We start with an 87-residue minibinder and its target, a bacterial nitrogen regulatory protein of the P-II family.

Target: MKTVFIVYNQALTERVEHILDKLNIRGYSRWPQVQGRGSINGEPHQGTHTWPALNEAVLTVVEDAKVEELMTLLRRLNDKAEMQGLRAFIWDAEIGI

Starting design: SNLDSENSMAFKIVRKFKAIYKAMRKAGASLEELKSLIEGALAELNTMLNVVEKDFDDYDAYVANAEKALAIVQKYLDEVEAEIAAQ

Structure prediction before any mutation:
Amino acid sequence: MKTVFIVYNQALTERVEHILDKLNIRGYSRWPQVQGRGSINGEPHQGTHTWPALNEAVLTVVEDAKVEELMTLLRRLNDKAEMQGLRAFIWDAEIGI
Amino acid sequence: SNLDSENSMAFKIVRKFKAIYKAMRKAGASLEELKSLIEGALAELNTMLNVVEKDFDDYDAYVANAEKALAIVQKYLDEVEAEIAAQ
Repeated sequence: MKTVFIVYNQALTERVEHILDKLNIRGYSRWPQVQGRGSINGEPHQGTHTWPALNEAVLTVVEDAKVEELMTLLRRLNDKAEMQGLRAFIWDAEIGI
Repeated sequence: SNLDSENSMAFKIVRKFKAIYKAMRKAGASLEELKSLIEGALAELNTMLNVVEKDFDDYDAYVANAEKALAIVQKYLDEVEAEIAAQ
């Protein structure tokens, strides 16, 4: 099992949810508002300085077999998003309950 | 997904934009600051259109919502640009 943590610009929300649904990843937790600095684009003032860009985050645990396709789809999404992209982090998971 | 007009991400962005725009006008923000806000909202809405693919089951509703939201925010840009030109 792998834990996958995805942080993405709020403009990508419906696309990220679609990707999760396409892969039958139905068990996840979502944070609808996450404030960050420099974590996605490396610049705290990317875009306009008056528009408060907001991120969302998803945490899910998936079977190892799903990780490659999930990353392929997320990378394709990120490549199409210019300055409003995403990051995905993966680590091993042991499920206790 | 929540692609009903009021629950879509496009209209969440519009509501966020309108609230901030109203507060900035009330606070006496410059026309340049207001234009910068509008352009940021437009950039996020344009990203929504840039990332969508036709294999998305809700493609038509998604695009319609993003295009409606763009048209709404564009009216604010047109107004601010007219005010700048009148200076």

Every structure and binding effect here is inferred by computation, and none has been measured.

The binder's second and third helices close around the target's loop residue W51, touching it with I13, K16, F17, L37, A41 and E44. Further along, binder T47, M48 and V51 rest on the target's helices, and the following loop meets target R15 and H18. This design is our first lead, and each mutant is built on the current lead and compared with it.

## E44I

Binder E44, in helix 3, hydrogen-bonds to target N9, Q10 and W51. With isoleucine there, predicted binding is weaker. I44 touches target A11 and W51, but its side chain cannot hydrogen-bond, which probably explains the loss.

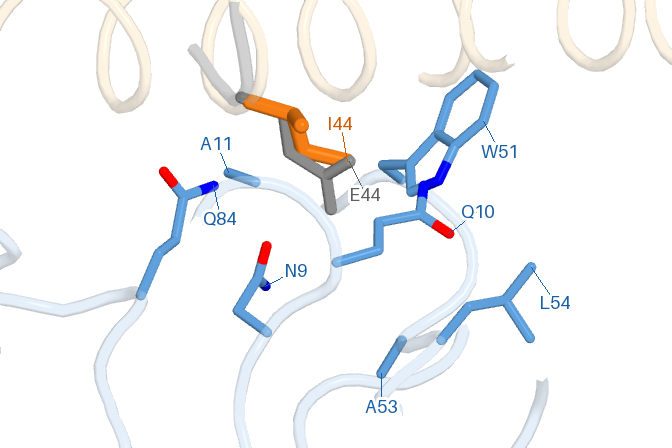
E44I, with the old side chain in gray, the new one in orange, and target residues including N9, Q10 and W51 in blue. Each close-up shows one of several predicted models, with close polar atoms joined by dashes; only those that persist from model to model count as bonds in the text.

## G40F/E44M

Now E44 becomes methionine, while G40, which grazes target T48 and W51, becomes phenylalanine. The pair is expected to reduce affinity. F40 meets target W51 and L54, and M44 meets Q10 and W51, but the added packing apparently cannot replace the glutamate's hydrogen bonds.

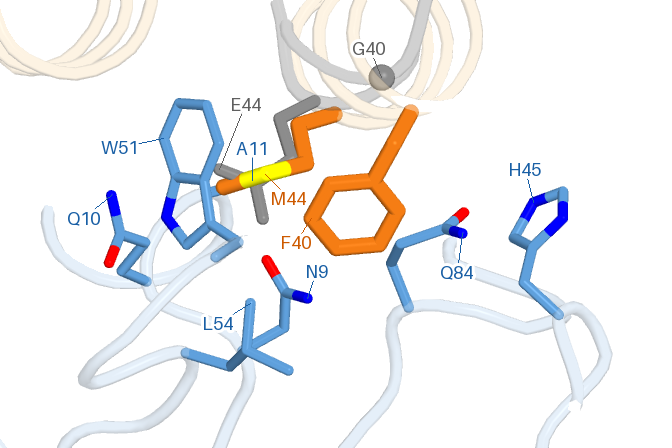
G40F/E44M beside target Q10, W51 and L54.

## I20F

In helix 2, I20 leans on target P52. Phenylalanine leaves predicted binding about the same. The ring rests on that same proline, so its extra size seems to add little.

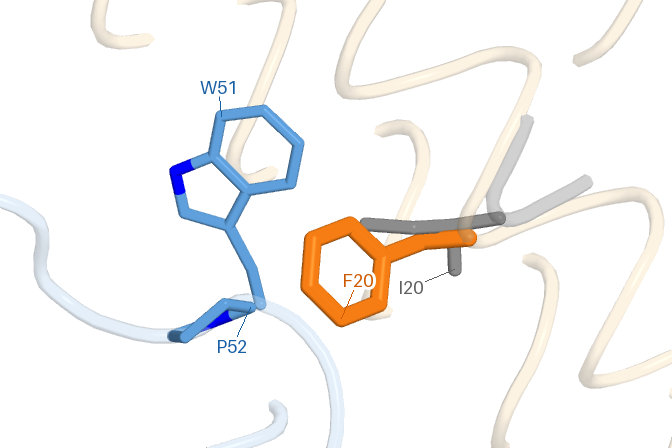
I20F beside target W51 and P52.

## E33Q/V51M

Both substitutions are in helix 3, where E33 skims target T50 and V51 nestles among target L12, L77, K80 and A81. This mutant is expected to be a far weaker binder. Its placement on the target is too uncertain to reveal new contacts or tell us which substitution is responsible.

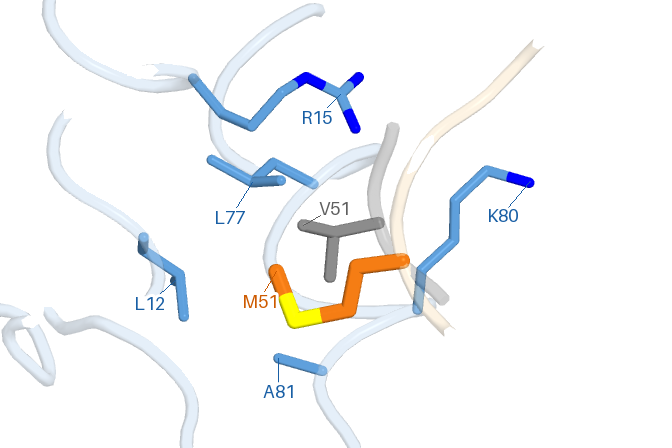
V51M with target L12, L77, K80 and A81.

## A43Y/V51F

Here that nestled valine becomes phenylalanine, and A43, at the edge of target Q84, becomes tyrosine. Predicted affinity hardly moves. Y43 lies against Q84, while F51 packs only against target K80 and makes backbone hydrogen bonds to R15 and K80. Gains and losses may cancel.

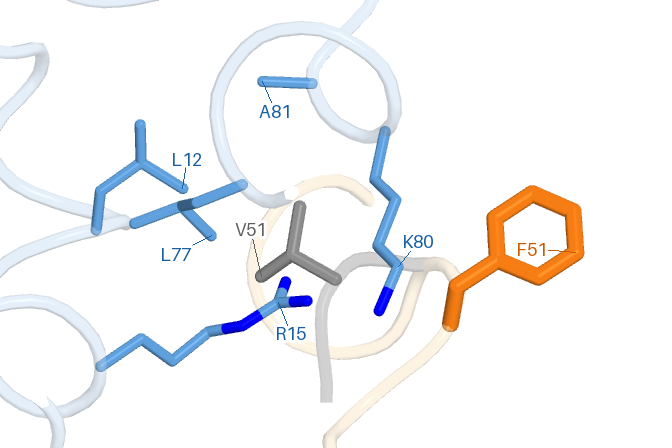
V51F with target L12, R15 and K80.

## M9Q/K16Q

Two helix 2 residues become glutamine. M9 lies across target Q10, T13 and E14, while K16 touches target W51, P52 and L54 and hydrogen-bonds to the P52 backbone. Together the substitutions are predicted to stabilize the complex, and this becomes the current lead.

Q9 keeps methionine's contacts and adds a hydrogen bond to the backbone of target Q10. Q16 trades lysine's contacts for its own hydrogen bond to Q10. Satisfying that polar residue plausibly helps, though we cannot divide the credit.

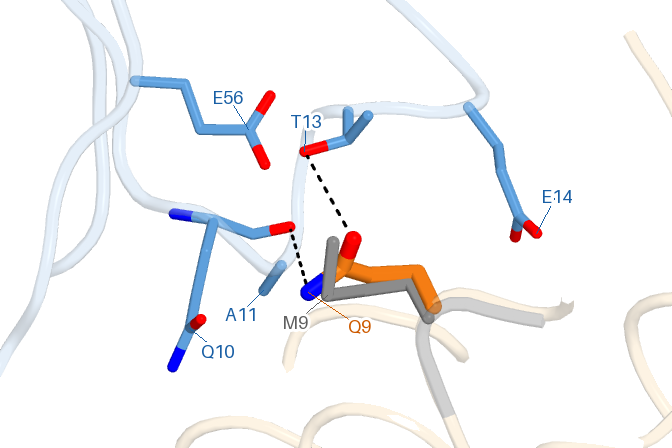
M9Q against target Q10, T13 and E14.

## E39D/Y62R

E39, in helix 3, has no lasting contact with the target, and Y62, in helix 4, rests on target E14. With aspartate and arginine in their places, the mutant is inferior by the score. D39 stays out of contact, and R62 forms a salt bridge with E14. That looks favorable, so the contacts leave the result unexplained.

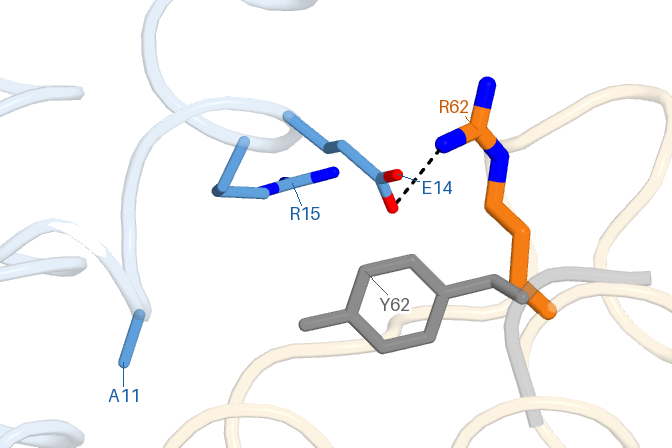
Y62R near target E14 and R15.

## A41I/E44H

We return to helix 3, where A41 sits against target W51 and E44 bonds to N9, Q10 and W51. With isoleucine and histidine, predicted binding is much weaker. I41 still touches the tryptophan, but binder F17 loses it, and H44 keeps only the hydrogen bond to N9. Crowding and lost bonds could both contribute.

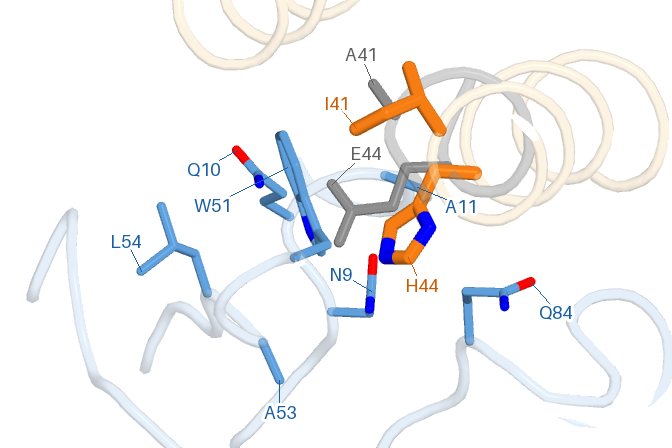
A41I/E44H beside target N9, Q10, W51 and Q84.

## A41M

This time only the alanine against target W51 changes. Methionine is predicted to destabilize the complex greatly. M41 touches W51, but binder I13 and F17 come away from it, and I20 leaves target P52. The long side chain probably props helix 2 away from the target's loop.

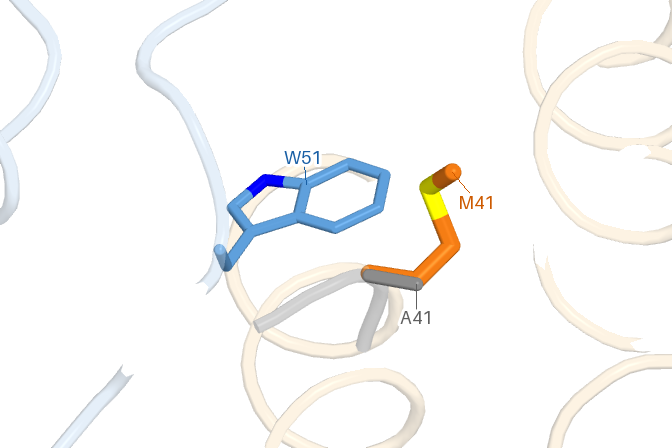
A41M against target W51.

## M24R/A41P

The same alanine now becomes proline, and helix 2's M24, which contacts target T50, becomes arginine. This combination is expected to enhance affinity, and we carry both forward.

R24 only brushes T50, while P41 packs against target W51. Binder I13 loses the tryptophan, but F17 keeps it, and binder K12 gains a salt bridge to target E56. Compact proline may fit where longer side chains crowd, although neither substitution is tested alone.

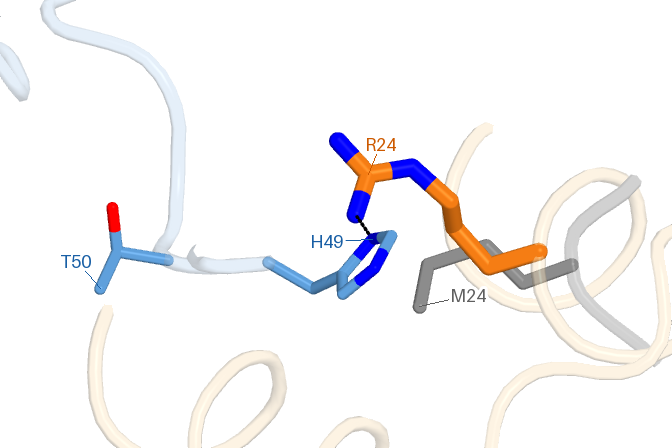
M24R near target H49 and T50.

## Q9H

In the current lead, Q9 hydrogen-bonds to target Q10 and T13 and has a backbone hydrogen bond with E14. The histidine mutant is expected to be a weaker binder. H9 preserves the packing, but only the bond to the Q10 backbone survives. A rigid ring likely reaches fewer partners than a flexible amide.

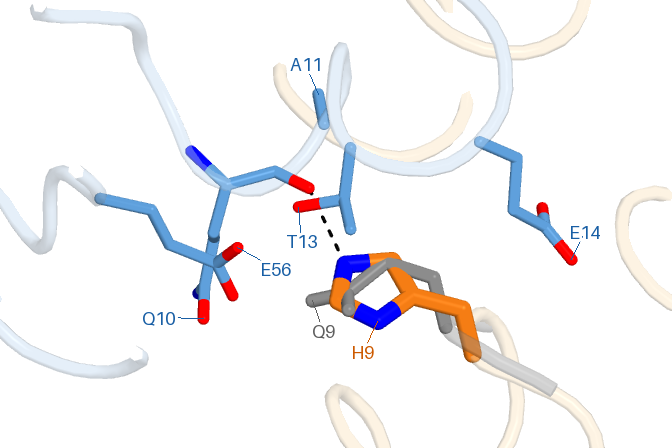
Q9H against target Q10, T13 and E14.

## R24V/E44P

Valine replaces R24, on the fringe of target T50, and proline replaces E44, the partner of target N9, Q10 and W51. Predicted binding is far weaker. V24 finds target H49, but P44 scarcely reaches the target. Lost hydrogen bonds are a likely cause, and proline may also strain this part of the helix.

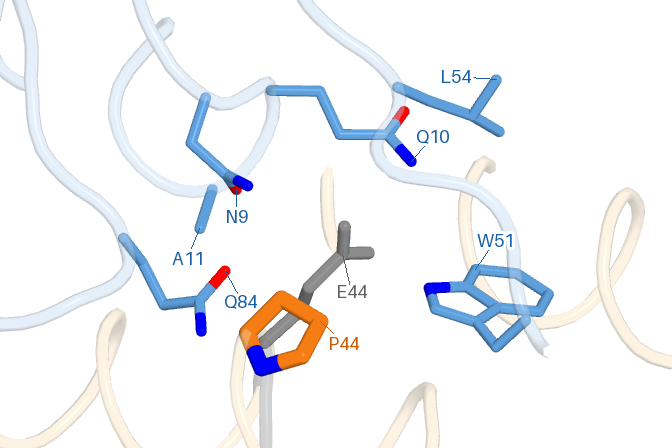
E44P beside target N9, Q10 and W51.

## I20L/T47L

Two residues become leucine: I20, now touching target W51 and P52, and T47, which contacts target A11 and A81 and hydrogen-bonds to Q84. The mutant is about level by the score, so the current lead stays. L20 keeps only W51. L47 adds packing with target N9 and L12, perhaps offsetting the loss of its own hydrogen bond and binder E44's bond to N9.

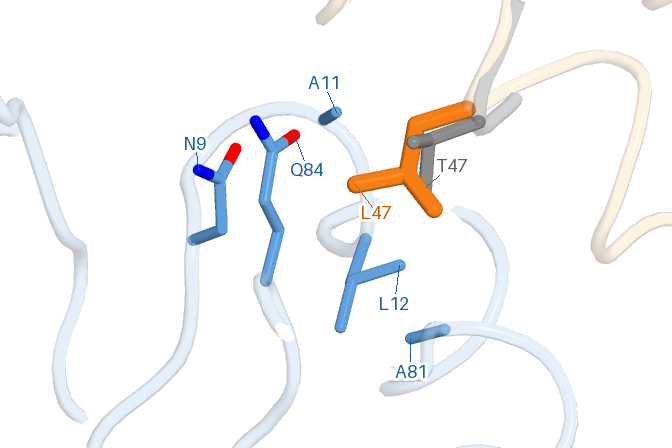
T47L among target A11, L12, A81 and Q84.

## L37E/E44L

Here helix 3 swaps a leucine and a glutamate. L37 covers target T50 and W51, and E44 holds its usual polar partners. The swap is expected to reduce affinity. E37 touches only T50, and L44 lies on target Q10 and A11 without hydrogen bonds. Both positions let go of W51, which probably matters too.

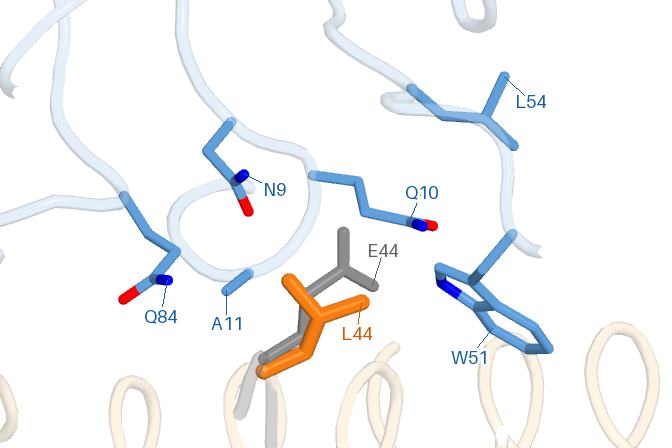
E44L beside target Q10, A11 and W51.

## S8L/L37V

Loop residue S8, in glancing contact with target E14, becomes leucine, and L37, on target T50 and W51, shortens to valine. This is predicted to destabilize the complex. L8 remains peripheral, while V37 hardly reaches target H49 and W51, suggesting that leucine's length is useful at position 37.

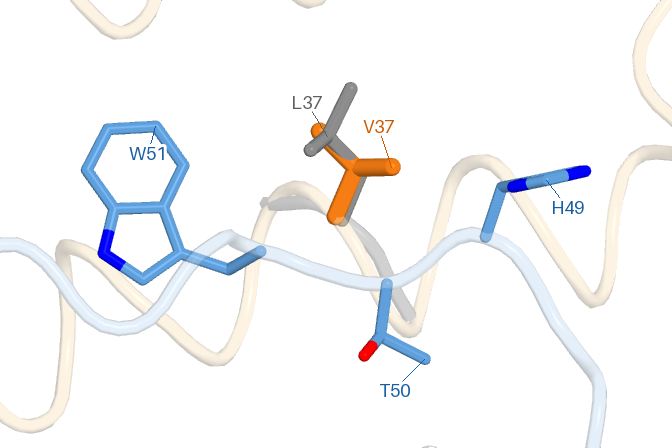
L37V near target H49, T50 and W51.

## F56D

In the loop after helix 3, F56 lies against target R15 and H18. With aspartate, predicted binding is stronger, and this mutant becomes the current lead. D56 still touches H18 and forms a salt bridge with R15. Binder D58 also pairs with that arginine, and binder V51 and V52 pack against it. Complementary charge seems to suit this patch better than an aromatic ring.

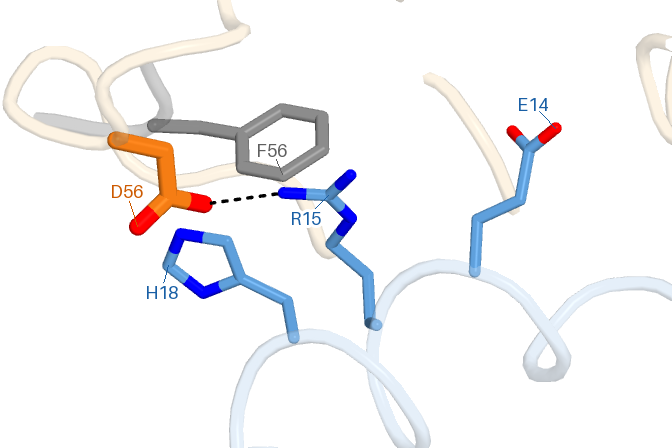
F56D beside target R15 and H18.

## The final design and what the target wants

The best design overall carries M9Q/K16Q/M24R/A41P/F56D. It is expected to be a much stronger binder than the starting design, and its interface is predicted with confidence.

Final design: SNLDSENSQAFKIVRQFKAIYKARRKAGASLEELKSLIEGPLAELNTMLNVVEKDDDDYDAYVANAEKALAIVQKYLDEVEAEIAAQ

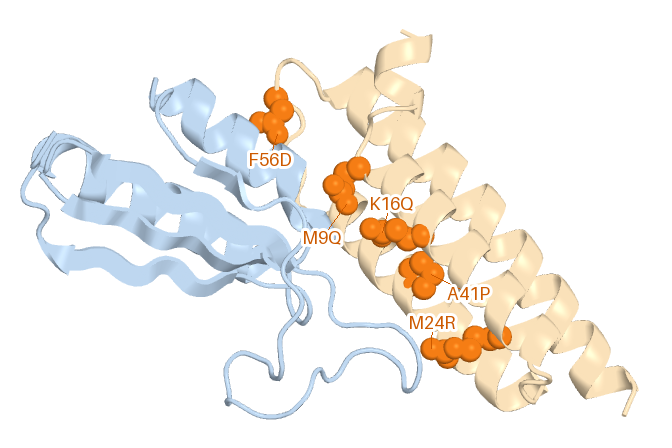
The final complex, with the target in pale blue, the binder in pale orange, and side chains that differ from the start as orange spheres.

The predictions favor a snug enclosure for target W51, formed by binder F17, I20, L37 and a compact residue at 41, here proline. Beside it they favor hydrogen bonds: glutamate at 44 for target N9, Q10 and W51, and glutamines at 9 and 16 for Q10. Binder T47 and V51 cover the target's helices, and an acidic loop answers their positive charge, with E53 facing target R76 and K80, and D56 and D58 facing R15.

Binder position 20 tolerates the other hydrophobic residues tried, but extra packing is no guarantee of a predicted gain. The predictions argue against a long side chain at 41, histidine at 9 and, on the evidence of paired substitutions, a shorter or charged residue at 37. Most consistently, they favor keeping E44, since every mutant that replaces it is expected to bind more weakly.